# Antibody variants against sporulation protein YabP

The target is sporulation protein YabP from Clostridiaceae, possibly a single domain of it: MEGEKNINRFDKHSIKLDARKKLELTGVVEVISFSEESVTLETCMGGLLIKGSNMKVSVLNVENGDMCIDGFINSLAYVSKDKTKKESILKKMFK

The starting antibody Fv, numbered sequentially along each chain: VH: QVQLVQSGAEVKKPGSSVKVSCKASGYTFKKHYMHWVRQAPGQGLEWMGIITPKNGATYYNQRFKGRVTITADESTSTAYMELSSLRSEDTAVYYCARGDNYYNSLDYWGQGTLVTVSS VL: DIVMTQTPLSLSVTPGQPASISCRSSQSLVFFRGDYLLHWYLQKPGQSPQLLIYKASNRASGVPDRFSGSGSGTDFTLKISRVEAEDVGVYYCMQGLYMPHTFGQGTKLEIK

Predicted starting complex, target first:
């Protein structure tokens, strides 16, 4: 159905950071919030908090899991409390 | 037949506001970004901002932040751009343009709305 | 913001001759897997802009094959193999990679 056709973002999560300036991400599920200093994402491997300065994003809505961020990157931190992968696996097991 | 039809020309006084509409047809409105671009007489193109009609998320060019508001009404497939505190340098043709959500190419443009700001 | 610089700003061409317009960005426009988010538009006199080339080298629907785009990284070129009278107008490059999106200054093409 519609959700199945649009869910290619659970494929693989990866990050590539060039020169602490350009961040390329795959497996992004949703942009939760963003500002020039903070970007919060949901990924297929859990929540991700990115801190920096003068950050710009390439998309407002993630269509295929791909996203770029430009700016000066200070930190990336995964938030493991509510892992999306754990919830997805549990849902599949109990169907 | 994708079409973007904009509201008509307007003449405004300095300090007032203008709201330009852009009615979309021929495609699923919420599946594409809508951009706003302006062009002062004899000048180039200036990107103003973007909305995703899917959830109303916006991003504004800092040159206009605080004066520009972009909205969308999915029920009427219409996007709006409001520019406040008008100045004479805001005299321009204002375009809406449909954007590809992944590449941000602007594949269909409205006919443009001339806004003239004069005292 | 990404600055887009076009050269030349004005171009006068004899019909049937080639034309070339350069666009340079202040930073790389590479997106995933080698896509370059550089787009070209033509604004004919009295008209809205129209998309010519997207992702550096792909012609938009209905665009004649005498138009071609090339380039990578920060340097891009629009070429017209044989200029026709209908090609008169102002050509703009645009980067679509990061918001705010930005345009070049425009290149006015005229027939002499």
């Amino acid at each position: 159905m519609e959700g199945e056709k649009n869910i290619n973002r659970f494929d693989k999560h990866s990050i590539k950071l060039d020169a602490r300036k350009k961040l390329e991400l795959t497996g992004v599920v949703e942009v939760i919030s963003f500002s020039e200093e903070s970007v919060t994402l949901e990924t297929c491997m859990g929540g991700l908090l990115i801190k920096g300065s003068n950050m710009k994003v390439s998309v407002l809505n993630v269509e295929n899991g791909d996203m770029c961020i430009d700016g000066f990157i200070n930190s990336l931190a995964y938030v493991s409390k509510d892992k999306t992968k754990k919830e997805s696996i549990l849902k599949k097991m109990f169907k | 037949q994708v079409q973007l039809v904009q509201s008509g020309a307007e003449v405004k006084k300095p300090g007032s506001s203008v709201k330009v509409s852009c009615k979309a047809s021929g495609y699923t409105f919420k599946k594409h970004y809508m951009h706003w671009v302006r062009q002062a007489p004899g000048q180039g193109l200036e990107w103003m901002g973007i909305i995703t009609p899917k959830n109303g998320a916006t991003y504004y060019n800092q040159r206009f932040k605080g004066r520009v508001t972009i909205t969308a009404d999915e029920s009427t497939s219409t996007a709006y751009m409001e520019l406040s505190s008008l100045r004479s340098e805001d005299t321009a043709v204002y375009y809406c343009a449909r954007g590809d959500n992944y590449y941000n190419s602007l594949d269909y443009w409205g006919q443009g709305t001339l806004v003239t700001v004069s005292s | 913001d990404i600055v887009m610089t076009q050269t030349p700003l004005s171009l006068s061409v004899t019909p049937g001759q080639p034309a070339s317009i350069s666009c340079r960005s202040s930073q790389s426009l590479v997106f995933f897997r080698g896509d370059y988010l550089l787009h070209w538009y033509l604004q004919k006199p009295g008209q809205s802009p129209q998309l010519l080339i997207y992702k550096a080298s792909n012609r938009a629907s209905g665009v004649p094959d005498r138009f071609s785009g090339s380039g990578s990284g920060t340097d891009f070129t629009l070429k017209i193999s044989r200029v026709e009278a209908e090609d008169v107008g102002v050509y703009y490059c645009m980067q679509g990679l990061y918001m705010p999106h930005t345009f070049g200054q425009g290149t006015k093409l005229e027939i002499k």

Every structure and binding outcome described here is computed rather than measured.

## Step 1. Heavy-chain Y59D and N101T

What happens when heavy-chain Y59D in CDR-H2 is paired with N101T in CDR-H3?

Prediction: The pair scores far below the starting design, which is kept. Heavy-chain Tyr59 rests against target Phe34, while heavy-chain Asn101 has no stable contact. The variant cannot be placed reliably on the target. A small, charged aspartate is probably a poor partner for Phe34, but the effects of the two mutations cannot be separated.

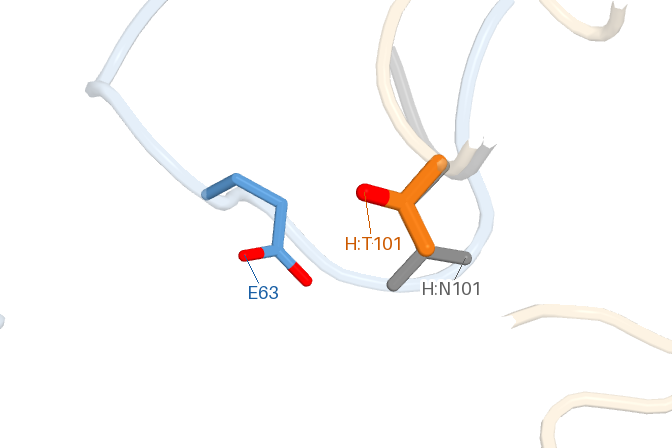
Heavy-chain N101T is laid onto the earlier pose near target Glu63, with the old side chain gray, the new one orange and the target blue. In every panel, a dashed line is a polar contact in that particular model; some don't hold up in repeat predictions, and the text doesn't count them.

## Step 2. Light-chain M99F

How does the design respond to light-chain M99F in CDR-L3?

Prediction: The mutation is predicted to impair binding severely and is dropped. Light-chain Met99 lies against target Val57 and Val59, and with phenylalanine no dependable binding arrangement emerges. Both side chains are hydrophobic, so the likely issue is shape: a flexible methionine may fit where a rigid ring cannot.

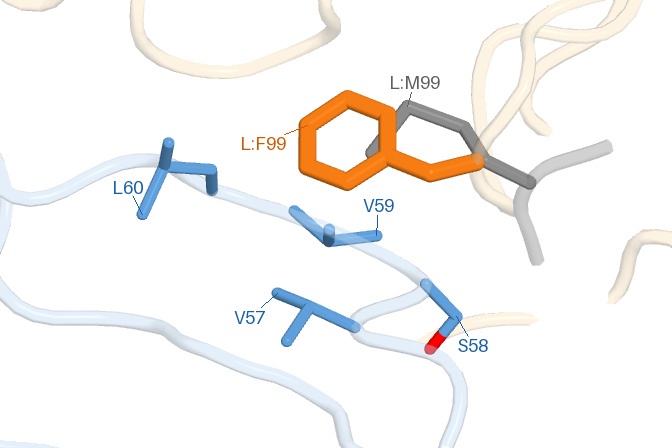
Light-chain M99F is shown with target Val57, Ser58, Val59 and Leu60.

## Step 3. Heavy-chain Y33L and light-chain L97H

What follows from combining heavy-chain Y33L in CDR-H1 with light-chain L97H in CDR-L3?

Prediction: The result is a large predicted loss, so the starting design stays. Heavy-chain Tyr33 touches target Leu60 and hydrogen-bonds to its backbone, while light-chain Leu97 only grazes target Ser58. The variant's position on the target is uncertain. A leucine side chain cannot form that hydrogen bond, though the more polar histidine could also be responsible.

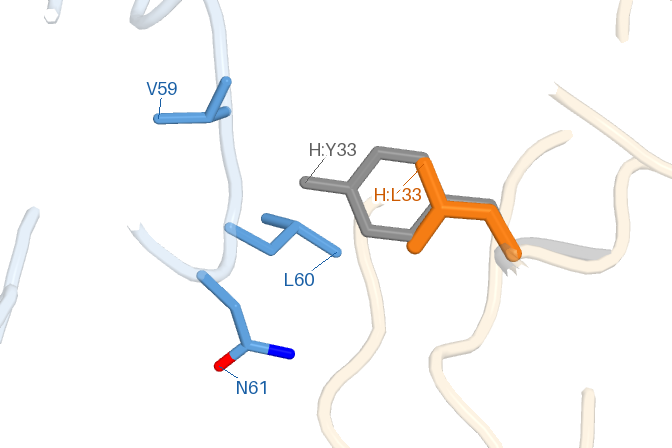
Heavy-chain Y33L is laid onto the earlier pose beside target Val59, Leu60 and Asn61.

## Step 4. Heavy-chain Y59F

What does removing a hydroxyl group through heavy-chain Y59F do?

Prediction: The variant is inferior by the score and is set aside. Phenylalanine keeps the kind of ring that heavy-chain Tyr59 places against target Phe34, yet the complex can no longer be modelled with confidence. This suggests that the hydroxyl matters, although the contacts do not show why.

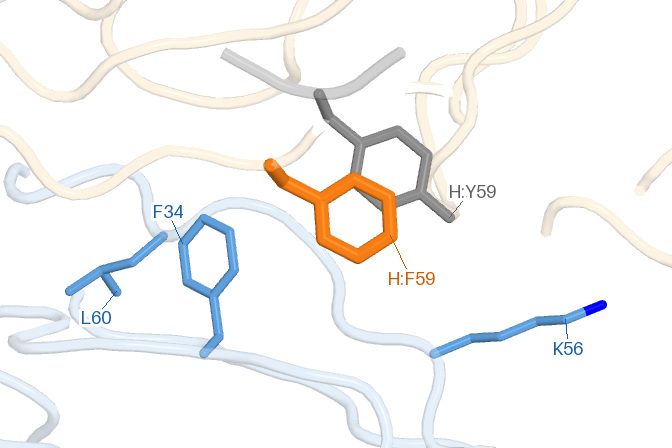
Heavy-chain Y59F appears with target Phe34, Lys56 and Leu60.

## Step 5. Light-chain F32M

How does light-chain F32M in CDR-L1 fare?

Prediction: It is predicted to improve binding greatly, and this variant becomes the best design so far. Light-chain Phe32 sits on target strand residues Glu24, Leu25, Thr26, Asp66 and Cys68. Methionine covers much the same patch but exchanges Thr26 for Met67. Its slim, flexible side chain probably follows the surface of these strands better than a ring does.

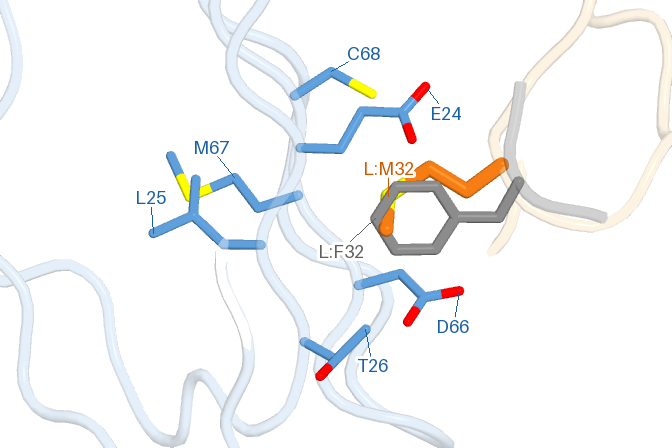
Light-chain F32M is shown among target Glu24, Leu25, Thr26, Asp66, Met67 and Cys68.

## Step 6. Heavy-chain N104L

What is the effect of heavy-chain N104L in CDR-H3?

Prediction: It scores about level with the best design so far and is not adopted at this step. Heavy-chain Asn104 rests on target Val59, whereas leucine only brushes Val59, Leu60 and Asn61. Elsewhere, heavy-chain Tyr33 gains contact with target Val62, and heavy-chain Ile50 with target Val59. These additions may simply offset the looser packing at position 104.

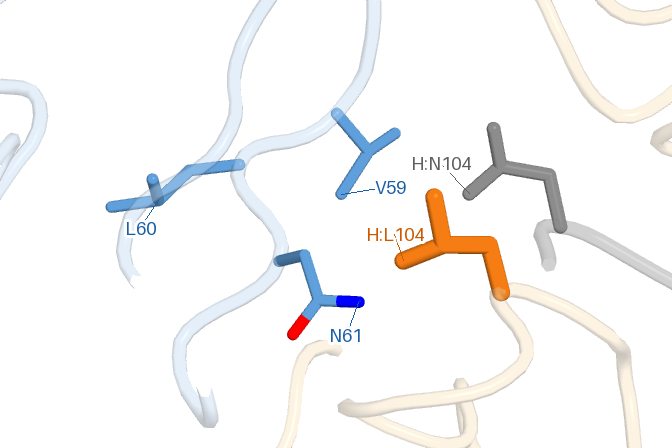
Heavy-chain N104L is drawn beside target Val59, Leu60 and Asn61.

## Step 7. Light-chain R33K

What happens when light-chain R33K exchanges one positive residue for another in CDR-L1?

Prediction: The exchange is predicted to be harmful, and arginine stays. Light-chain Arg33 forms a salt bridge with target Asp66 and also lies against Asn64 and Asp66. Lysine retains the salt bridge but loses the packing. Arginine's broad, flat end therefore seems to contribute something beyond its charge.

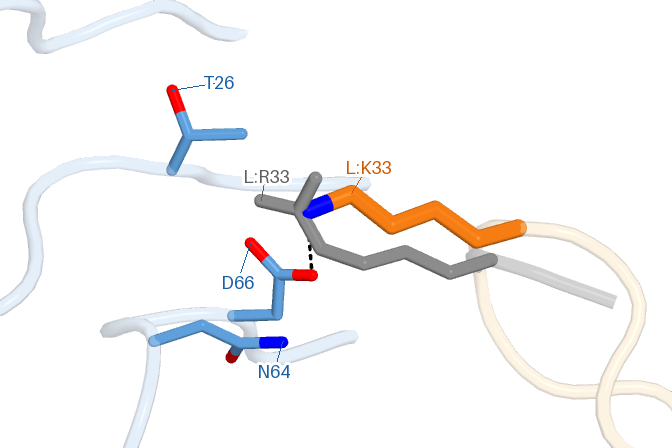
Light-chain R33K appears with target Thr26, Asn64 and Asp66.

## Step 8. Heavy-chain G99Q and N104L

How do heavy-chain G99Q and N104L, both in CDR-H3, perform together?

Prediction: The pair is superior by the score, and both mutations join the best design so far. Heavy-chain Gly99 has no lasting contact, but glutamine reaches target Val59. Heavy-chain residue 104 meanwhile moves from target Val59 to Asn61.

Because N104L alone is neutral in step 6, adding G99Q makes the difference, either by itself or in cooperation with the leucine. Plausibly, glutamine covers Val59 and lets leucine settle further along the target loop.

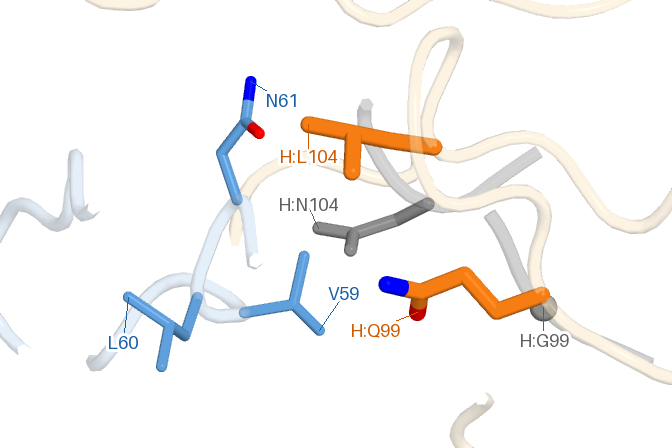
Heavy-chain G99Q and N104L are shown with target Val59, Leu60 and Asn61, with the old binder laid onto the new pose.

## Step 9. Light-chain M32Y

What comes of placing tyrosine in CDR-L1 through light-chain M32Y?

Prediction: The variant scores far below the best design so far, and methionine is retained. Light-chain Met32 here contacts target Glu24, Leu25, Asp66 and Met67. Tyrosine keeps Glu24 and Asp66 and picks up Thr26, but gives up the hydrophobic Leu25 and Met67. Like phenylalanine, it meets Thr26 and misses Met67, suggesting that rings sit less favorably on this patch.

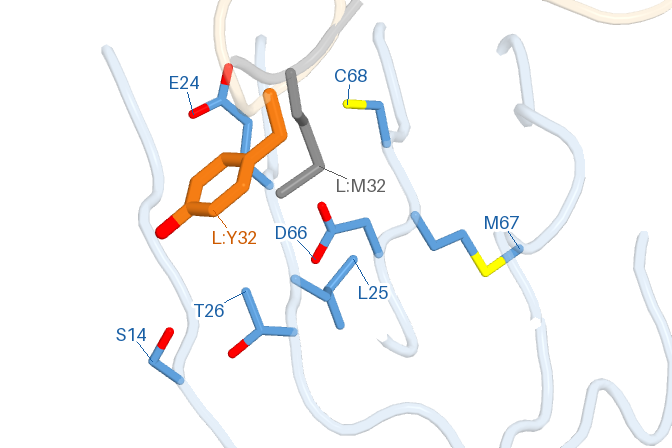
Light-chain M32Y is drawn with target residues including Glu24, Leu25, Thr26, Asp66 and Met67.

## Step 10. Heavy-chain Y33L and light-chain M32S

What do heavy-chain Y33L and light-chain M32S, each in its chain's first CDR, do in combination?

Prediction: They are predicted to impair binding greatly, and neither is kept. In the best design so far, heavy-chain Tyr33 leans on target Val62, and light-chain Met32 covers target Glu24, Leu25, Asp66 and Met67. No trustworthy placement is found for the variant. Both replacements are smaller and could leave gaps, so either or both may account for the loss.

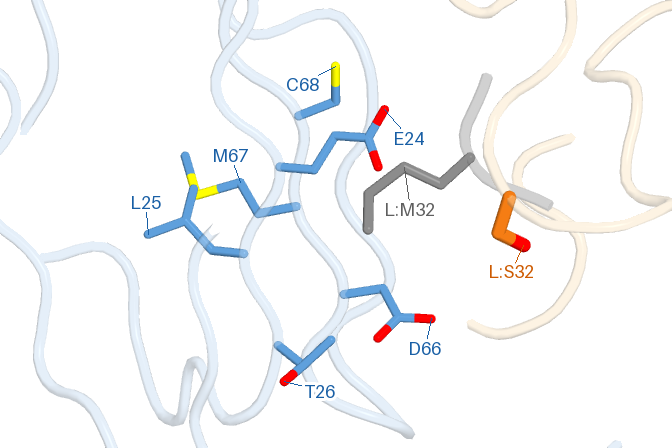
Light-chain M32S appears among target Glu24, Leu25, Thr26, Asp66, Met67 and Cys68.

## Step 11. Light-chain Q27F and Y98L

Where does a variant with light-chain Q27F in CDR-L1 and Y98L in CDR-L3 stand?

Prediction: The pair is predicted to be harmless but offers no clear gain, and it is not carried forward. Light-chain Gln27 skims target Lys56 and Asp70, whereas phenylalanine presses against Asp70. Light-chain Tyr98 spans target Lys56, Val57, Ser58, Cys68 and Asp70, and leucine no longer reaches Cys68 or Asp70. The mutations may compensate for each other, or each may matter little.

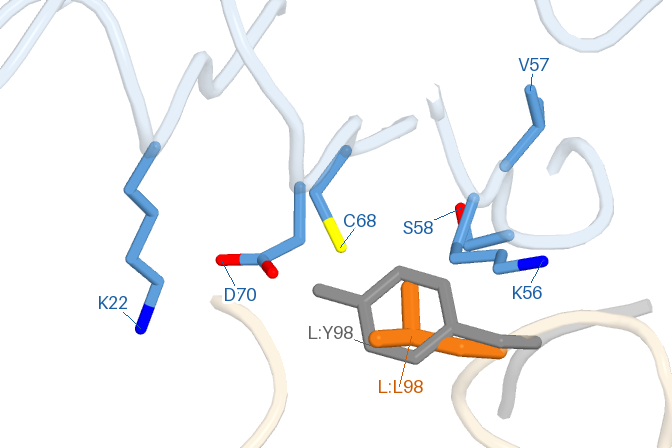
Light-chain Y98L is shown with target Lys22, Lys56, Val57, Ser58, Cys68 and Asp70.

## Step 12. Light-chain Y98L

What does light-chain Y98L do on its own?

Prediction: Binding is predicted to be essentially unchanged, and tyrosine stays. Leucine holds on to target Lys56 and Asp70 but loses Val57, Ser58 and Cys68, while light-chain Asp1 gains a salt bridge with target Lys56. Leucine is thus tolerated without Q27F. A residue with a broad footprint, such as light-chain Tyr98, need not be irreplaceable.

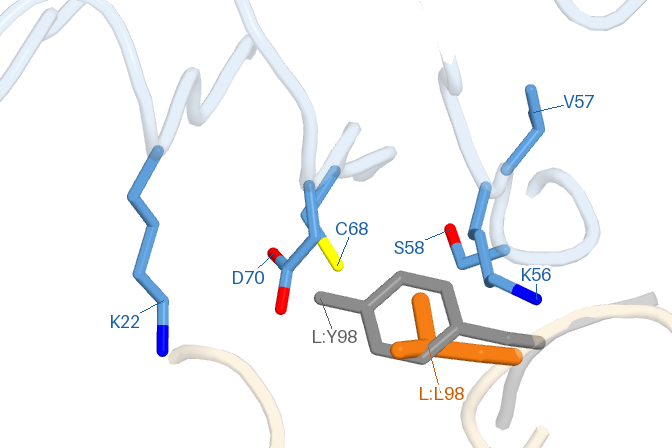
Light-chain Y98L is drawn beside target Lys22, Lys56, Val57, Ser58, Cys68 and Asp70.

## Step 13. Heavy-chain Y102K and Y103T

What happens when heavy-chain Y102K and Y103T replace neighboring tyrosines in CDR-H3?

Prediction: The result is a predicted gain, and both mutations enter the best design so far. Heavy-chain Tyr102 touches target Glu2 and Glu63, while lysine touches only Glu63. Heavy-chain residue 103 has no persistent contact before or after. Target Val59 also gains contact with light-chain Phe31 and loses it with light-chain Met99.

A positive lysine may suit the acidic surroundings, although no salt bridge is modelled. Neither mutation is tested alone, so the credit belongs to the pair.

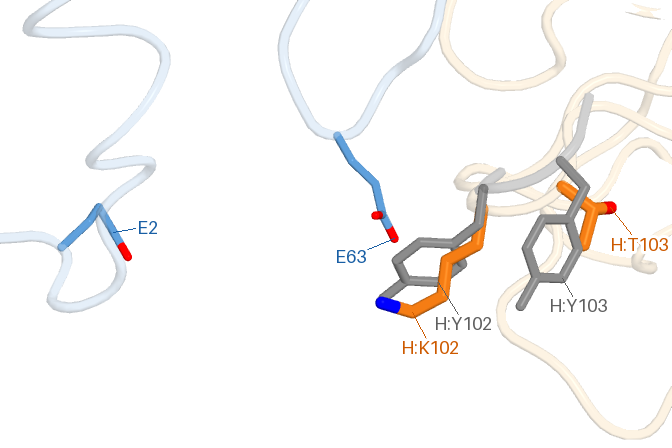
Heavy-chain Y102K and Y103T appear with target Glu2 and Glu63.

## Step 14. Heavy-chain Y33A and light-chain G96R

How does the design respond to heavy-chain Y33A in CDR-H1 with light-chain G96R in CDR-L3?

Prediction: The variant is far inferior by the score and is discarded. Heavy-chain Tyr33 lies against target Leu60 and Val62, and light-chain Gly96 makes only glancing contact with target Val59. The mutated complex is too uncertain to read contacts from. Alanine probably gives up the ring's packing, and a bulky, charged arginine may crowd Val59, but their shares of the loss are unknown.

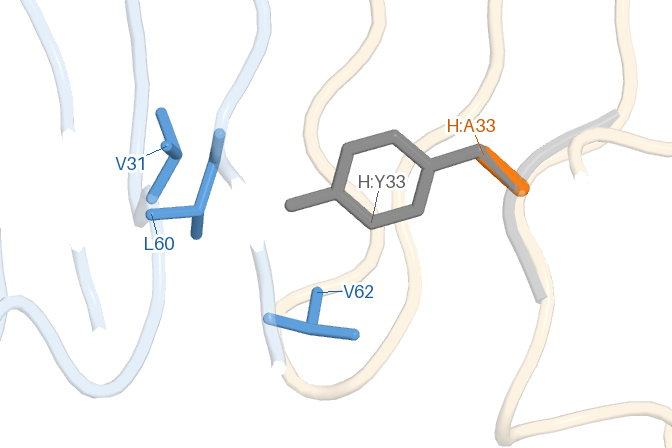
Heavy-chain Y33A is laid onto the earlier pose near target Val31, Leu60 and Val62.

## Step 15. Heavy-chain A57Y and T58Y

What follows when heavy-chain A57Y and T58Y put adjacent tyrosines into CDR-H2?

Prediction: The pair is predicted to be very harmful, and the best design so far is unchanged. Heavy-chain Ala57 lightly touches target Val31 and Ile32, and heavy-chain Thr58 grazes target Phe34. The new Tyr57 meets target Phe34 and Val57 and hydrogen-bonds to the Val57 backbone, while the new Tyr58 finds no consistent partner.

The antibody also shifts. Heavy-chain Tyr59 moves from target Phe34 to Lys56, light-chain Val30 gains a backbone hydrogen bond to target Lys22, and light-chain Phe31 reaches target Glu24. Heavy-chain Asn55 loses its hydrogen bond to the target Val31 backbone, and light-chain Met32 leaves target Met67. The added bulk appears to displace interactions worth more than those it creates.

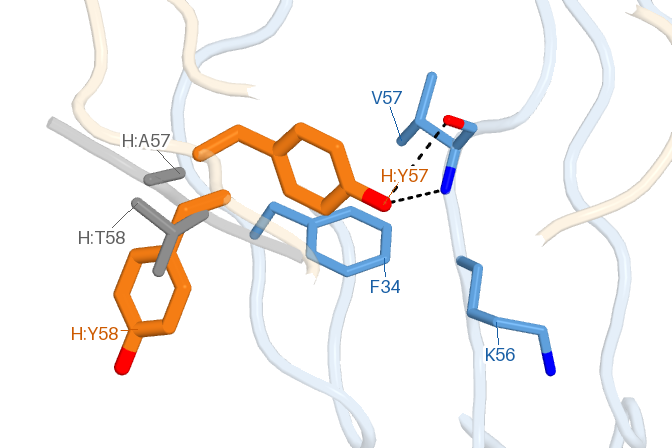
Heavy-chain A57Y and T58Y are shown with target Phe34, Lys56 and Val57, with the old binder laid onto the new pose.

## The final design

The best design overall comes from step 13 and carries light-chain F32M with heavy-chain G99Q, Y102K, Y103T and N104L. It scores far above the starting design, and its interface is predicted with confidence.

Its sequence is: VH: QVQLVQSGAEVKKPGSSVKVSCKASGYTFKKHYMHWVRQAPGQGLEWMGIITPKNGATYYNQRFKGRVTITADESTSTAYMELSSLRSEDTAVYYCARQDNKTLSLDYWGQGTLVTVSS VL: DIVMTQTPLSLSVTPGQPASISCRSSQSLVFMRGDYLLHWYLQKPGQSPQLLIYKASNRASGVPDRFSGSGSGTDFTLKISRVEAEDVGVYYCMQGLYMPHTFGQGTKLEIK

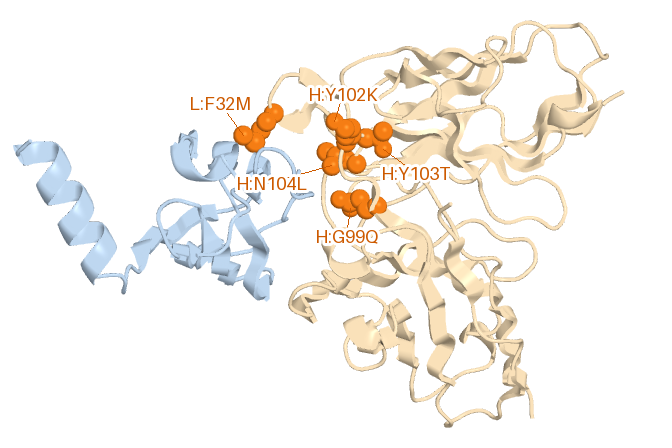
The whole final complex has the target in pale blue and the binder in pale orange, with side chains that differ from the start as orange spheres.

## What this target wants from a binder

On the target strands bearing Glu24 and Asp66 to Cys68, the predictions favor a flexible, hydrophobic methionine at light-chain position 32 over either aromatic residue tried. Beside it, light-chain Phe31 spans target Val59 and Asp66 to Cys68. At light-chain position 33, arginine is preferred to lysine as the partner for target Asp66.

Along target Lys56 to Val59, light-chain Leu97 and Met99 form backbone-to-backbone hydrogen bonds with Val59 and Val57, respectively. Light-chain Met99 also contacts target Phe34 and is strongly favored over phenylalanine, whereas light-chain position 98 accepts tyrosine or leucine.

In the heavy chain, the predictions favor keeping Tyr59 against target Phe34. They also support Tyr33 against target Leu60 and Val62, although it is only ever replaced alongside another mutation. Heavy-chain Asn55 adds hydrogen bonds to target Glu30 and the Val31 backbone. For CDR-H3, which meets the target loop from Val59 to Glu63, the favored pairs are Gln99 with Leu104 and Lys102 with Thr103, though Gln99 and Thr103 have no firm contact in the final model.

The predictions argue against aromatic rings in place of light-chain Met32 or Met99, against trimming heavy-chain Tyr33 or Tyr59, and against bulky residues at heavy-chain positions 57 and 58 together.